User: The target is a thioredoxin-like fold domain-containing protein from Denitrovibrio.

Target sequence: MLKIEVFYDGTEDNETPLKAEEIREKYGNKVDLYLLDISEETAPAVYGTINPPAVVLDGKQVYKLEGASSLAGIVKNAIF

Starting nanobody, numbered sequentially: QVQLQESGGGLVQAGDSLRLSCTTSGSIRRFFVMGWFRQAPGEEREFGASILITGRTNYADSVKGRFTISRDNAKNTVYLQMNSLKAEDTAVYYCAATRRVVPRSEDDYEYWGQGTQVTVSS

Predicted complex (target, then binder):
Amino acid sequence: MLKIEVFYDGTEDNETPLKAEEIREKYGNKVDLYLLDISEETAPAVYGTINPPAVVLDGKQVYKLEGASSLAGIVKNAIF
Amino acid sequence: QVQLQESGGGLVQAGDSLRLSCTTSGSIRRFFVMGWFRQAPGEEREFGASILITGRTNYADSVKGRFTISRDNAKNTVYLQMNSLKAEDTAVYYCAATRRVVPRSEDDYEYWGQGTQVTVSS
């Protein structure tokens, strides 16, 4: 199962957690999704500079999100 | 280092209420899901209730309508209000937390408290 880490800044972004809840409801156990608030913890240094909101797939590829709405598309493609 | 500390357990009579607390050493906003599990003597640990960072709650059928999970971000605390307690609610209650959006089982919870004993006598 592909591990999907979503990094966001909880001090300015209330939309990403809501989108994550929607994805949870839609996909259930089909998704291995983590939500990391960079205002509360530091992203792994191996990922380089993370510009939230961003996604890391399987601990390797970093993608900048174009807002919370693009997360659903990334998750759908990762599942299929 | 995240630490979870349960409190509020004890010995009560059937029909009584009890409120458990779980305080984190850091901000509870870092966890997507926080929840309560319980383990009765000789049984496997079972899910009780969970609350998402968004406020959405989920309950096991055995406690639904009697237990209420809530969170207080300012106090970094999650509560379990247990009403109409029964002898079968006797267990060690564990607080757990995770950044995982869909924890499939207790194995997906990253952080655990030490547990607090709840004993309900008839």

All structures and binding effects here are computed, not observed.

In the first round, would swapping the binder's Arg99 to His hurt its grip?

Advisor: No, it is predicted to improve it. This CDR3 position keeps its backbone hydrogen bond with target Leu35, while its salt bridge to target Glu41 becomes a hydrogen bond plus packing. Close fit may matter more here than charge. His99 joins the running best.

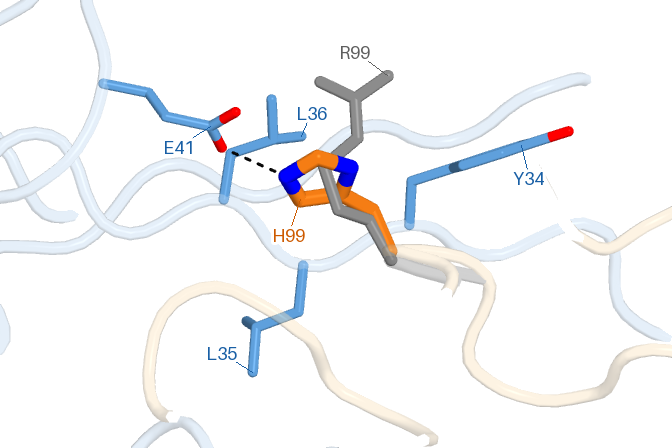
Arg99 to His, with the old side chain gray, the new orange, and target Tyr34, Leu35, Leu36 and Glu41 blue. Each close-up shows one of several predicted models, with close polar atoms joined by dashes; the text follows the consensus of the predictions, so the two can differ.

User: Is binding preserved, improved or reduced after Asn58 to Tyr and Val101 to Phe?

Advisor: Greatly reduced, in the prediction. Tyr58 in CDR2 gains a hydrogen bond to target Glu25, but Phe101 in CDR3 loses valine's packing against target Ala20, Leu33 and Tyr34. The ring may be too bulky. Neither swap stays.

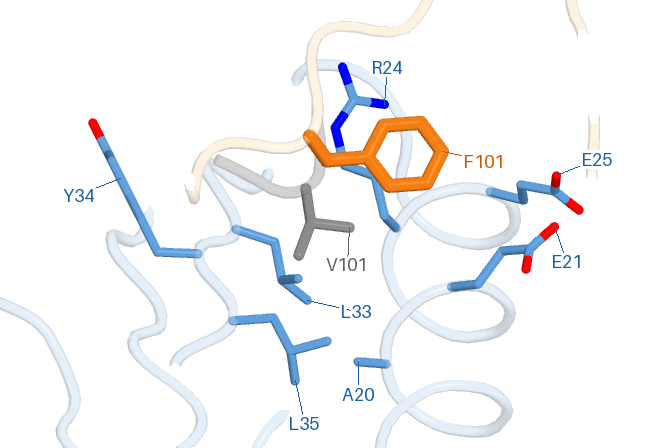
Val101 to Phe beside target Ala20, Arg24, Leu33 and Tyr34.

User: How do Ile53 to Asn and Thr54 to Ser change binding?

Advisor: They sharply erode predicted binding and are dropped. Neither new CDR2 residue holds steady contact, threonine's hydrogen bond to target Glu21 disappears, and the binder shifts. The loop may need more nonpolar surface.

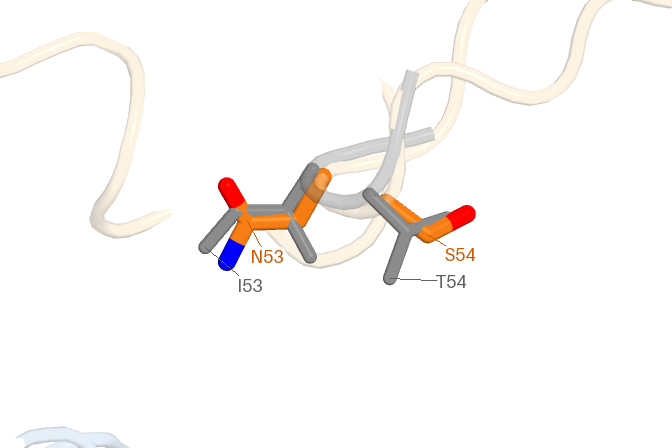
Ile53 to Asn and Thr54 to Ser, with the old binder laid onto the new pose.

User: Would His99 to Arg with Pro103 to Val hurt the grip?

Advisor: Yes, it should weaken greatly, so both are discarded. Arg99 regains its salt bridge to target Glu41 but loses the packing there, undoing the earlier gain. Val103 in CDR3 makes no lasting contact, and its share of the loss is unclear.

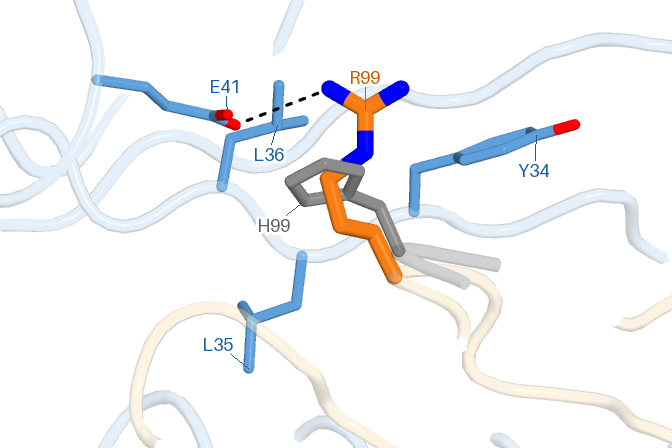
His99 to Arg near target Leu35, Leu36 and Glu41.

User: Is binding preserved, improved or reduced by Thr54 to Ile alone?

Advisor: Predicted binding is much reduced, so threonine stays. Isoleucine touches target Glu21 but cannot hydrogen-bond to it, and contact with target Leu18 goes. Binder Arg56 also comes near the like-charged target Arg24, which may add to the cost in this design.

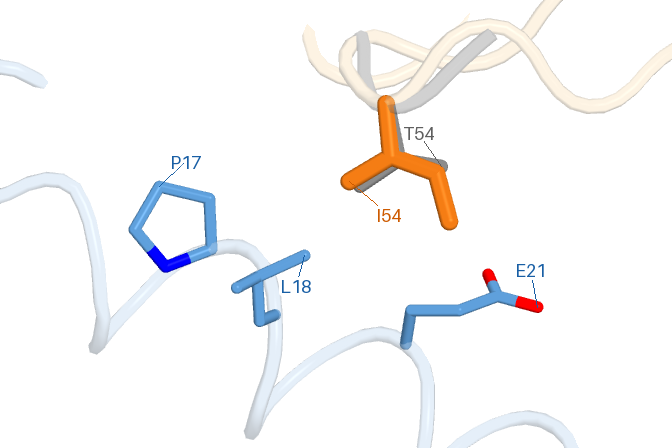
Thr54 to Ile beside target Pro17, Leu18 and Glu21.

User: What do Arg30 to Thr and Val33 to Thr do?

Advisor: They badly erode modelled binding, and neither CDR1 swap is kept. Thr30 loses the salt bridge to target Glu41 and contact with target Glu40, while Thr33 finds no steady partner. That acidic patch probably prefers a long, positive side chain.

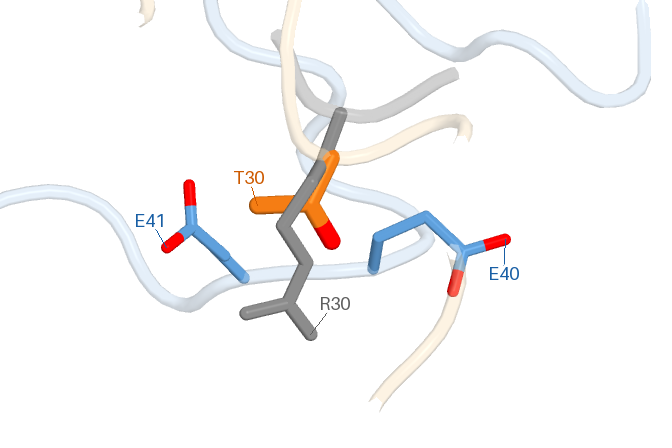
Arg30 to Thr near target Glu40 and Glu41.

User: Would Ser27 to Arg with Val101 to Ile loosen the grip?

Advisor: No, it is expected to tighten. Ile101 keeps valine's backbone bonds and reaches target Ile23, giving up target Ala20 and Tyr34. Arg27 in CDR1 lies against target Glu40, which gains a salt bridge with binder Arg30. Hydrophobic fit or added positive charge could be responsible. Both swaps enter the running best.

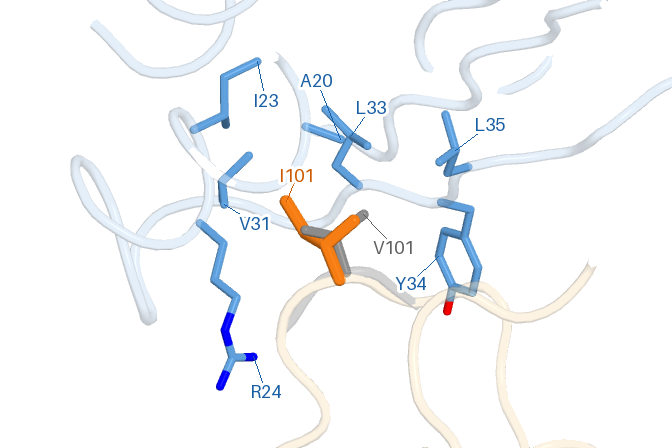
Val101 to Ile among target Ala20, Ile23, Arg24 and Leu33.

User: Is binding preserved after Arg100 to Val?

Advisor: It is predicted to fall steeply, with no reliable placement of the binder. Arg100 in CDR3 forms a salt bridge with target Asp32 and rests against target Tyr34. Short, neutral valine presumably cannot do both jobs, so arginine stays.

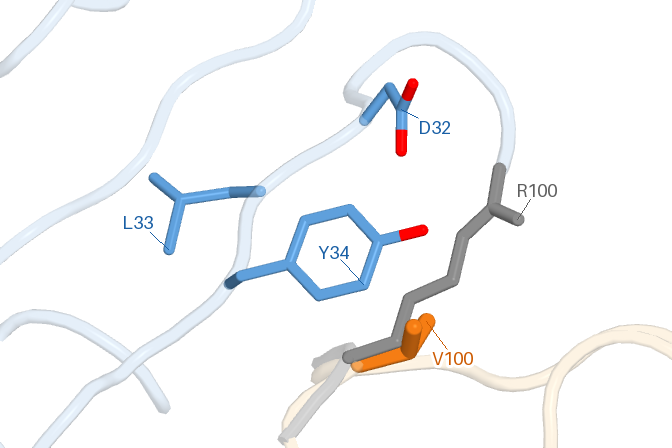
Arg100 to Val, laid onto the earlier pose, near target Asp32 and Tyr34.

User: How do Asn58 to Trp and Ile101 to Phe affect binding?

Advisor: They severely weaken computed binding and are dropped. Trp58 finds no steady partner, and Phe101 loses packing against target Ile23 and Leu33. This again suggests a ring fits poorly at 101, though position 58 changes both times too.

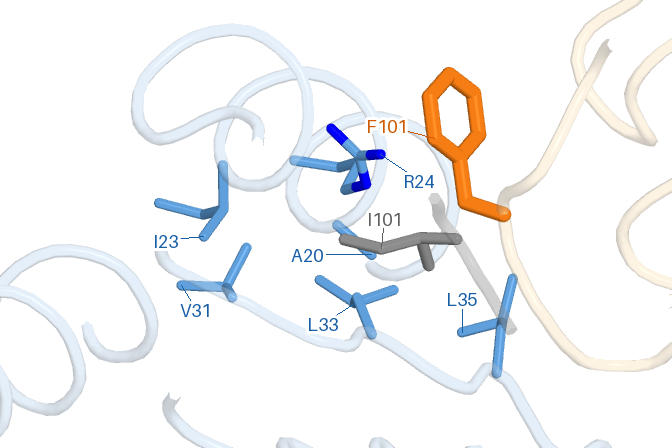
Ile101 to Phe beside target Ile23, Arg24 and Leu33.

User: Would Arg29 to Phe hurt the grip?

Advisor: Yes, heavily in the prediction, leaving the binding arrangement uncertain. Arg29 in CDR1 only grazes target Tyr8, Asn14 and Pro17, so its contacts do not explain the loss. Arginine stays.

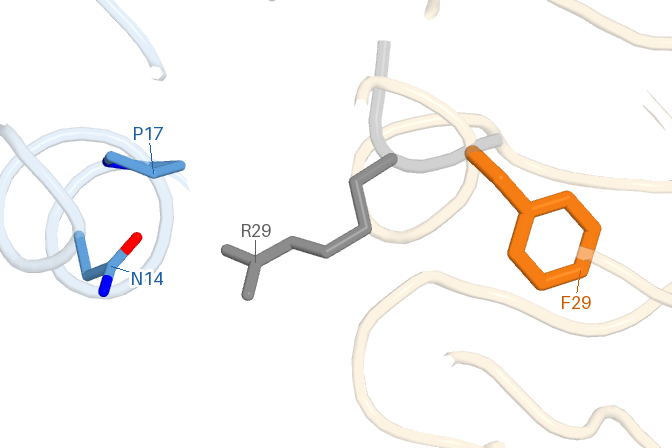
Arg29 to Phe near target Asn14 and Pro17.

User: Is binding preserved, improved or reduced with Gly26 to Lys and Arg56 to Leu?

Advisor: Greatly reduced, as modelled, and no dependable complex emerges. Leucine cannot make the salt bridges from Arg56 in CDR2 to target Glu21 and Glu25. Gly26 only brushes target Glu40, but replacing it might strain CDR1. Both swaps are discarded.

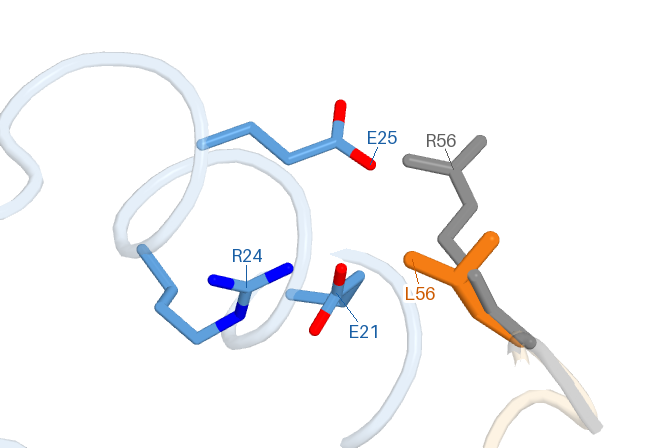
Arg56 to Leu beside target Glu21, Arg24 and Glu25.

User: What do Phe32 to Pro and Pro103 to Leu do?

Advisor: They erode predicted binding and are not kept. Pro32 in CDR1 still touches target Leu35 but loses target Ala20 and Glu21, suggesting that the aromatic ring helps span strand and helix. Position 103 has no steady contact either way.

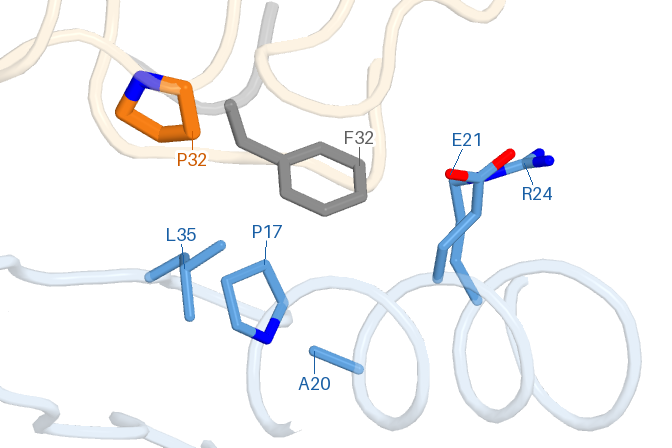
Phe32 to Pro near target Ala20, Glu21 and Leu35.

User: Would Arg30 to His with Asn58 to Met weaken the grip?

Advisor: Yes, a large loss is predicted, with no trustworthy placement. Histidine, shorter and mostly neutral, is unlikely to replace the salt bridges to target Glu40 and Glu41. Asn58 has little contact to lose, though its swap may contribute. Neither stays.

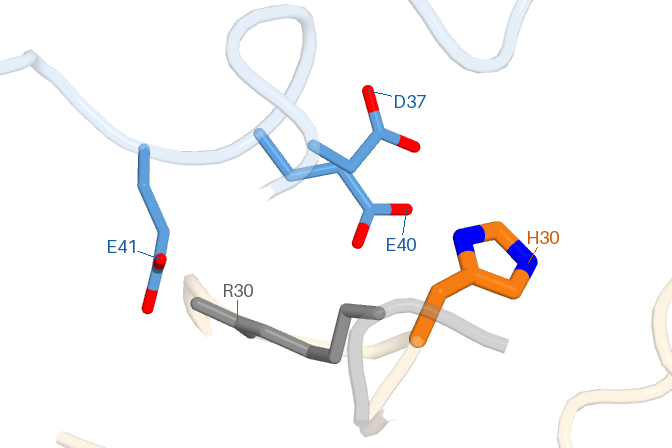
Arg30 to His beside target Asp37, Glu40 and Glu41.

User: Is binding preserved, improved or reduced after Thr54 to Ile with Pro103 to Val?

Advisor: Improved, by prediction, and both join the running best. Ile54 touches target Glu21 without threonine's hydrogen bond, Val103 has no steady partner, and some contacts elsewhere vanish, so the contacts do not explain the gain. Each swap appears in an earlier losing round; their pairing, or the presence of binder Arg27 and Ile101, may make the difference.

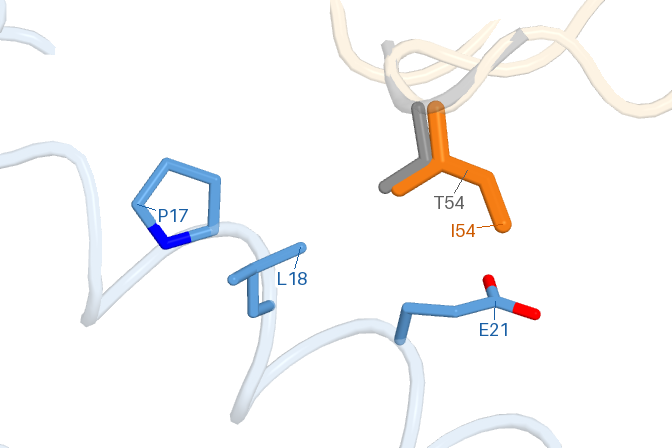
Thr54 to Ile near target Pro17, Leu18 and Glu21.

User: How do Ile54 to Lys and Ile101 to Thr change binding?

Advisor: They sharply erode expected binding, leaving the binder's position unresolved. Polar threonine probably suits target Ile23 and Leu33 poorly, and any attraction between Lys54 and target Glu21 fails to rescue the pair. Both isoleucines stay.

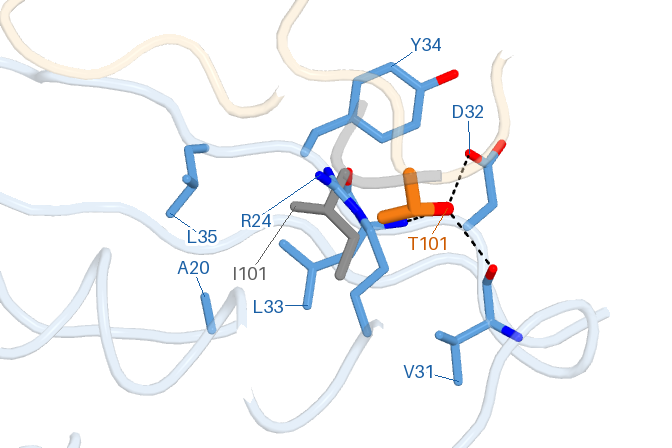
Ile101 to Thr among target Ala20, Arg24 and Leu33.

User: Would Arg100 to Tyr and Arg104 to Asp hurt the grip?

Advisor: Yes, severely in the modelling, which finds no convincing complex. These CDR3 swaps remove the charge that pairs with target Asp32 and the arginine touching target Asn29. Making the binder more negative probably works against this acidic surface. Both are dropped.

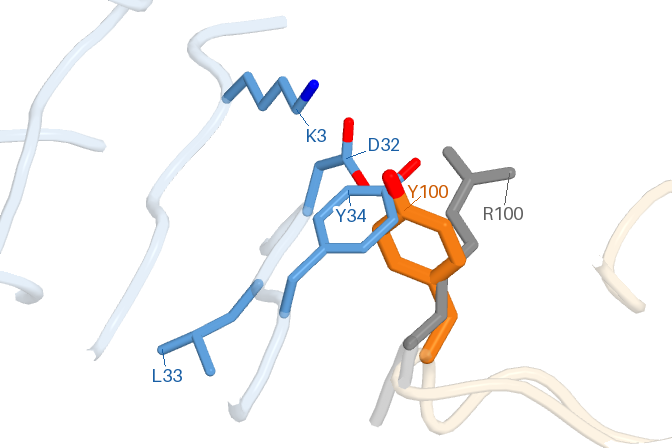
Arg100 to Tyr, laid onto the earlier pose, near target Asp32 and Tyr34.

User: Is binding preserved following His99 to Glu and Val102 to Tyr?

Advisor: It is predicted to drop greatly, with no settled placement. Glu99 could repel target Glu41, and Tyr102 could crowd the target loop at Gly28 and Asn29, where valine rests. The running best is unchanged.

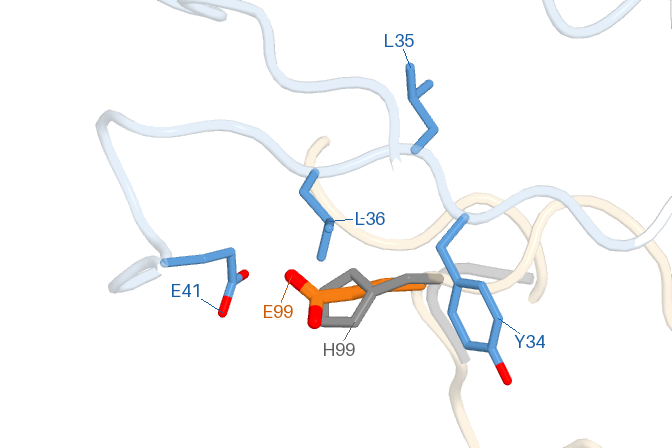
His99 to Glu, laid onto the earlier pose, near target Tyr34, Leu36 and Glu41.

User: Which design is best overall?

Advisor: The one carrying Ser27 to Arg, Thr54 to Ile, Arg99 to His, Val101 to Ile and Pro103 to Val. Its predicted binding is far better than the starting design's, and its interface is modelled with confidence.

Final sequence: QVQLQESGGGLVQAGDSLRLSCTTSGRIRRFFVMGWFRQAPGEEREFGASILIIGRTNYADSVKGRFTISRDNAKNTVYLQMNSLKAEDTAVYYCAATHRIVVRSEDDYEYWGQGTQVTVSS

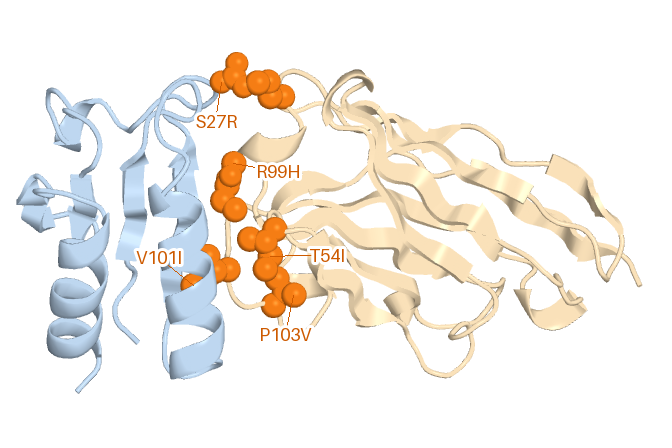
The final complex, with the target pale blue, the binder pale orange and the changed side chains as orange spheres.

User: What does this target want from a binder?

Advisor: The predictions favor a CDR3 that pairs backbone to backbone with the target's strand, His99 with target Leu35 and Ile101 with target Leu33. Histidine outperforms arginine at 99, and a medium-sized aliphatic side chain seems to suit 101. Binder Phe32 adds an aromatic link between the target's strand and helix.

Around that center, they favor arginines facing acids: binder Arg27 at target Asp37 and Glu40, binder Arg30 at target Glu40 and Glu41, binder Arg56 at target Glu21 and Glu25, and binder Arg100 at target Asp32. Binder Arg29 is also worth keeping despite its slight contact.

They disfavor losing those arginines, adding acids to CDR3, and placing rings at 101 or 102 or a polar residue at 101, although much of that evidence comes from paired swaps. Isoleucine at binder position 54 is favored only in context, so it should be judged together with the swaps that accompany it.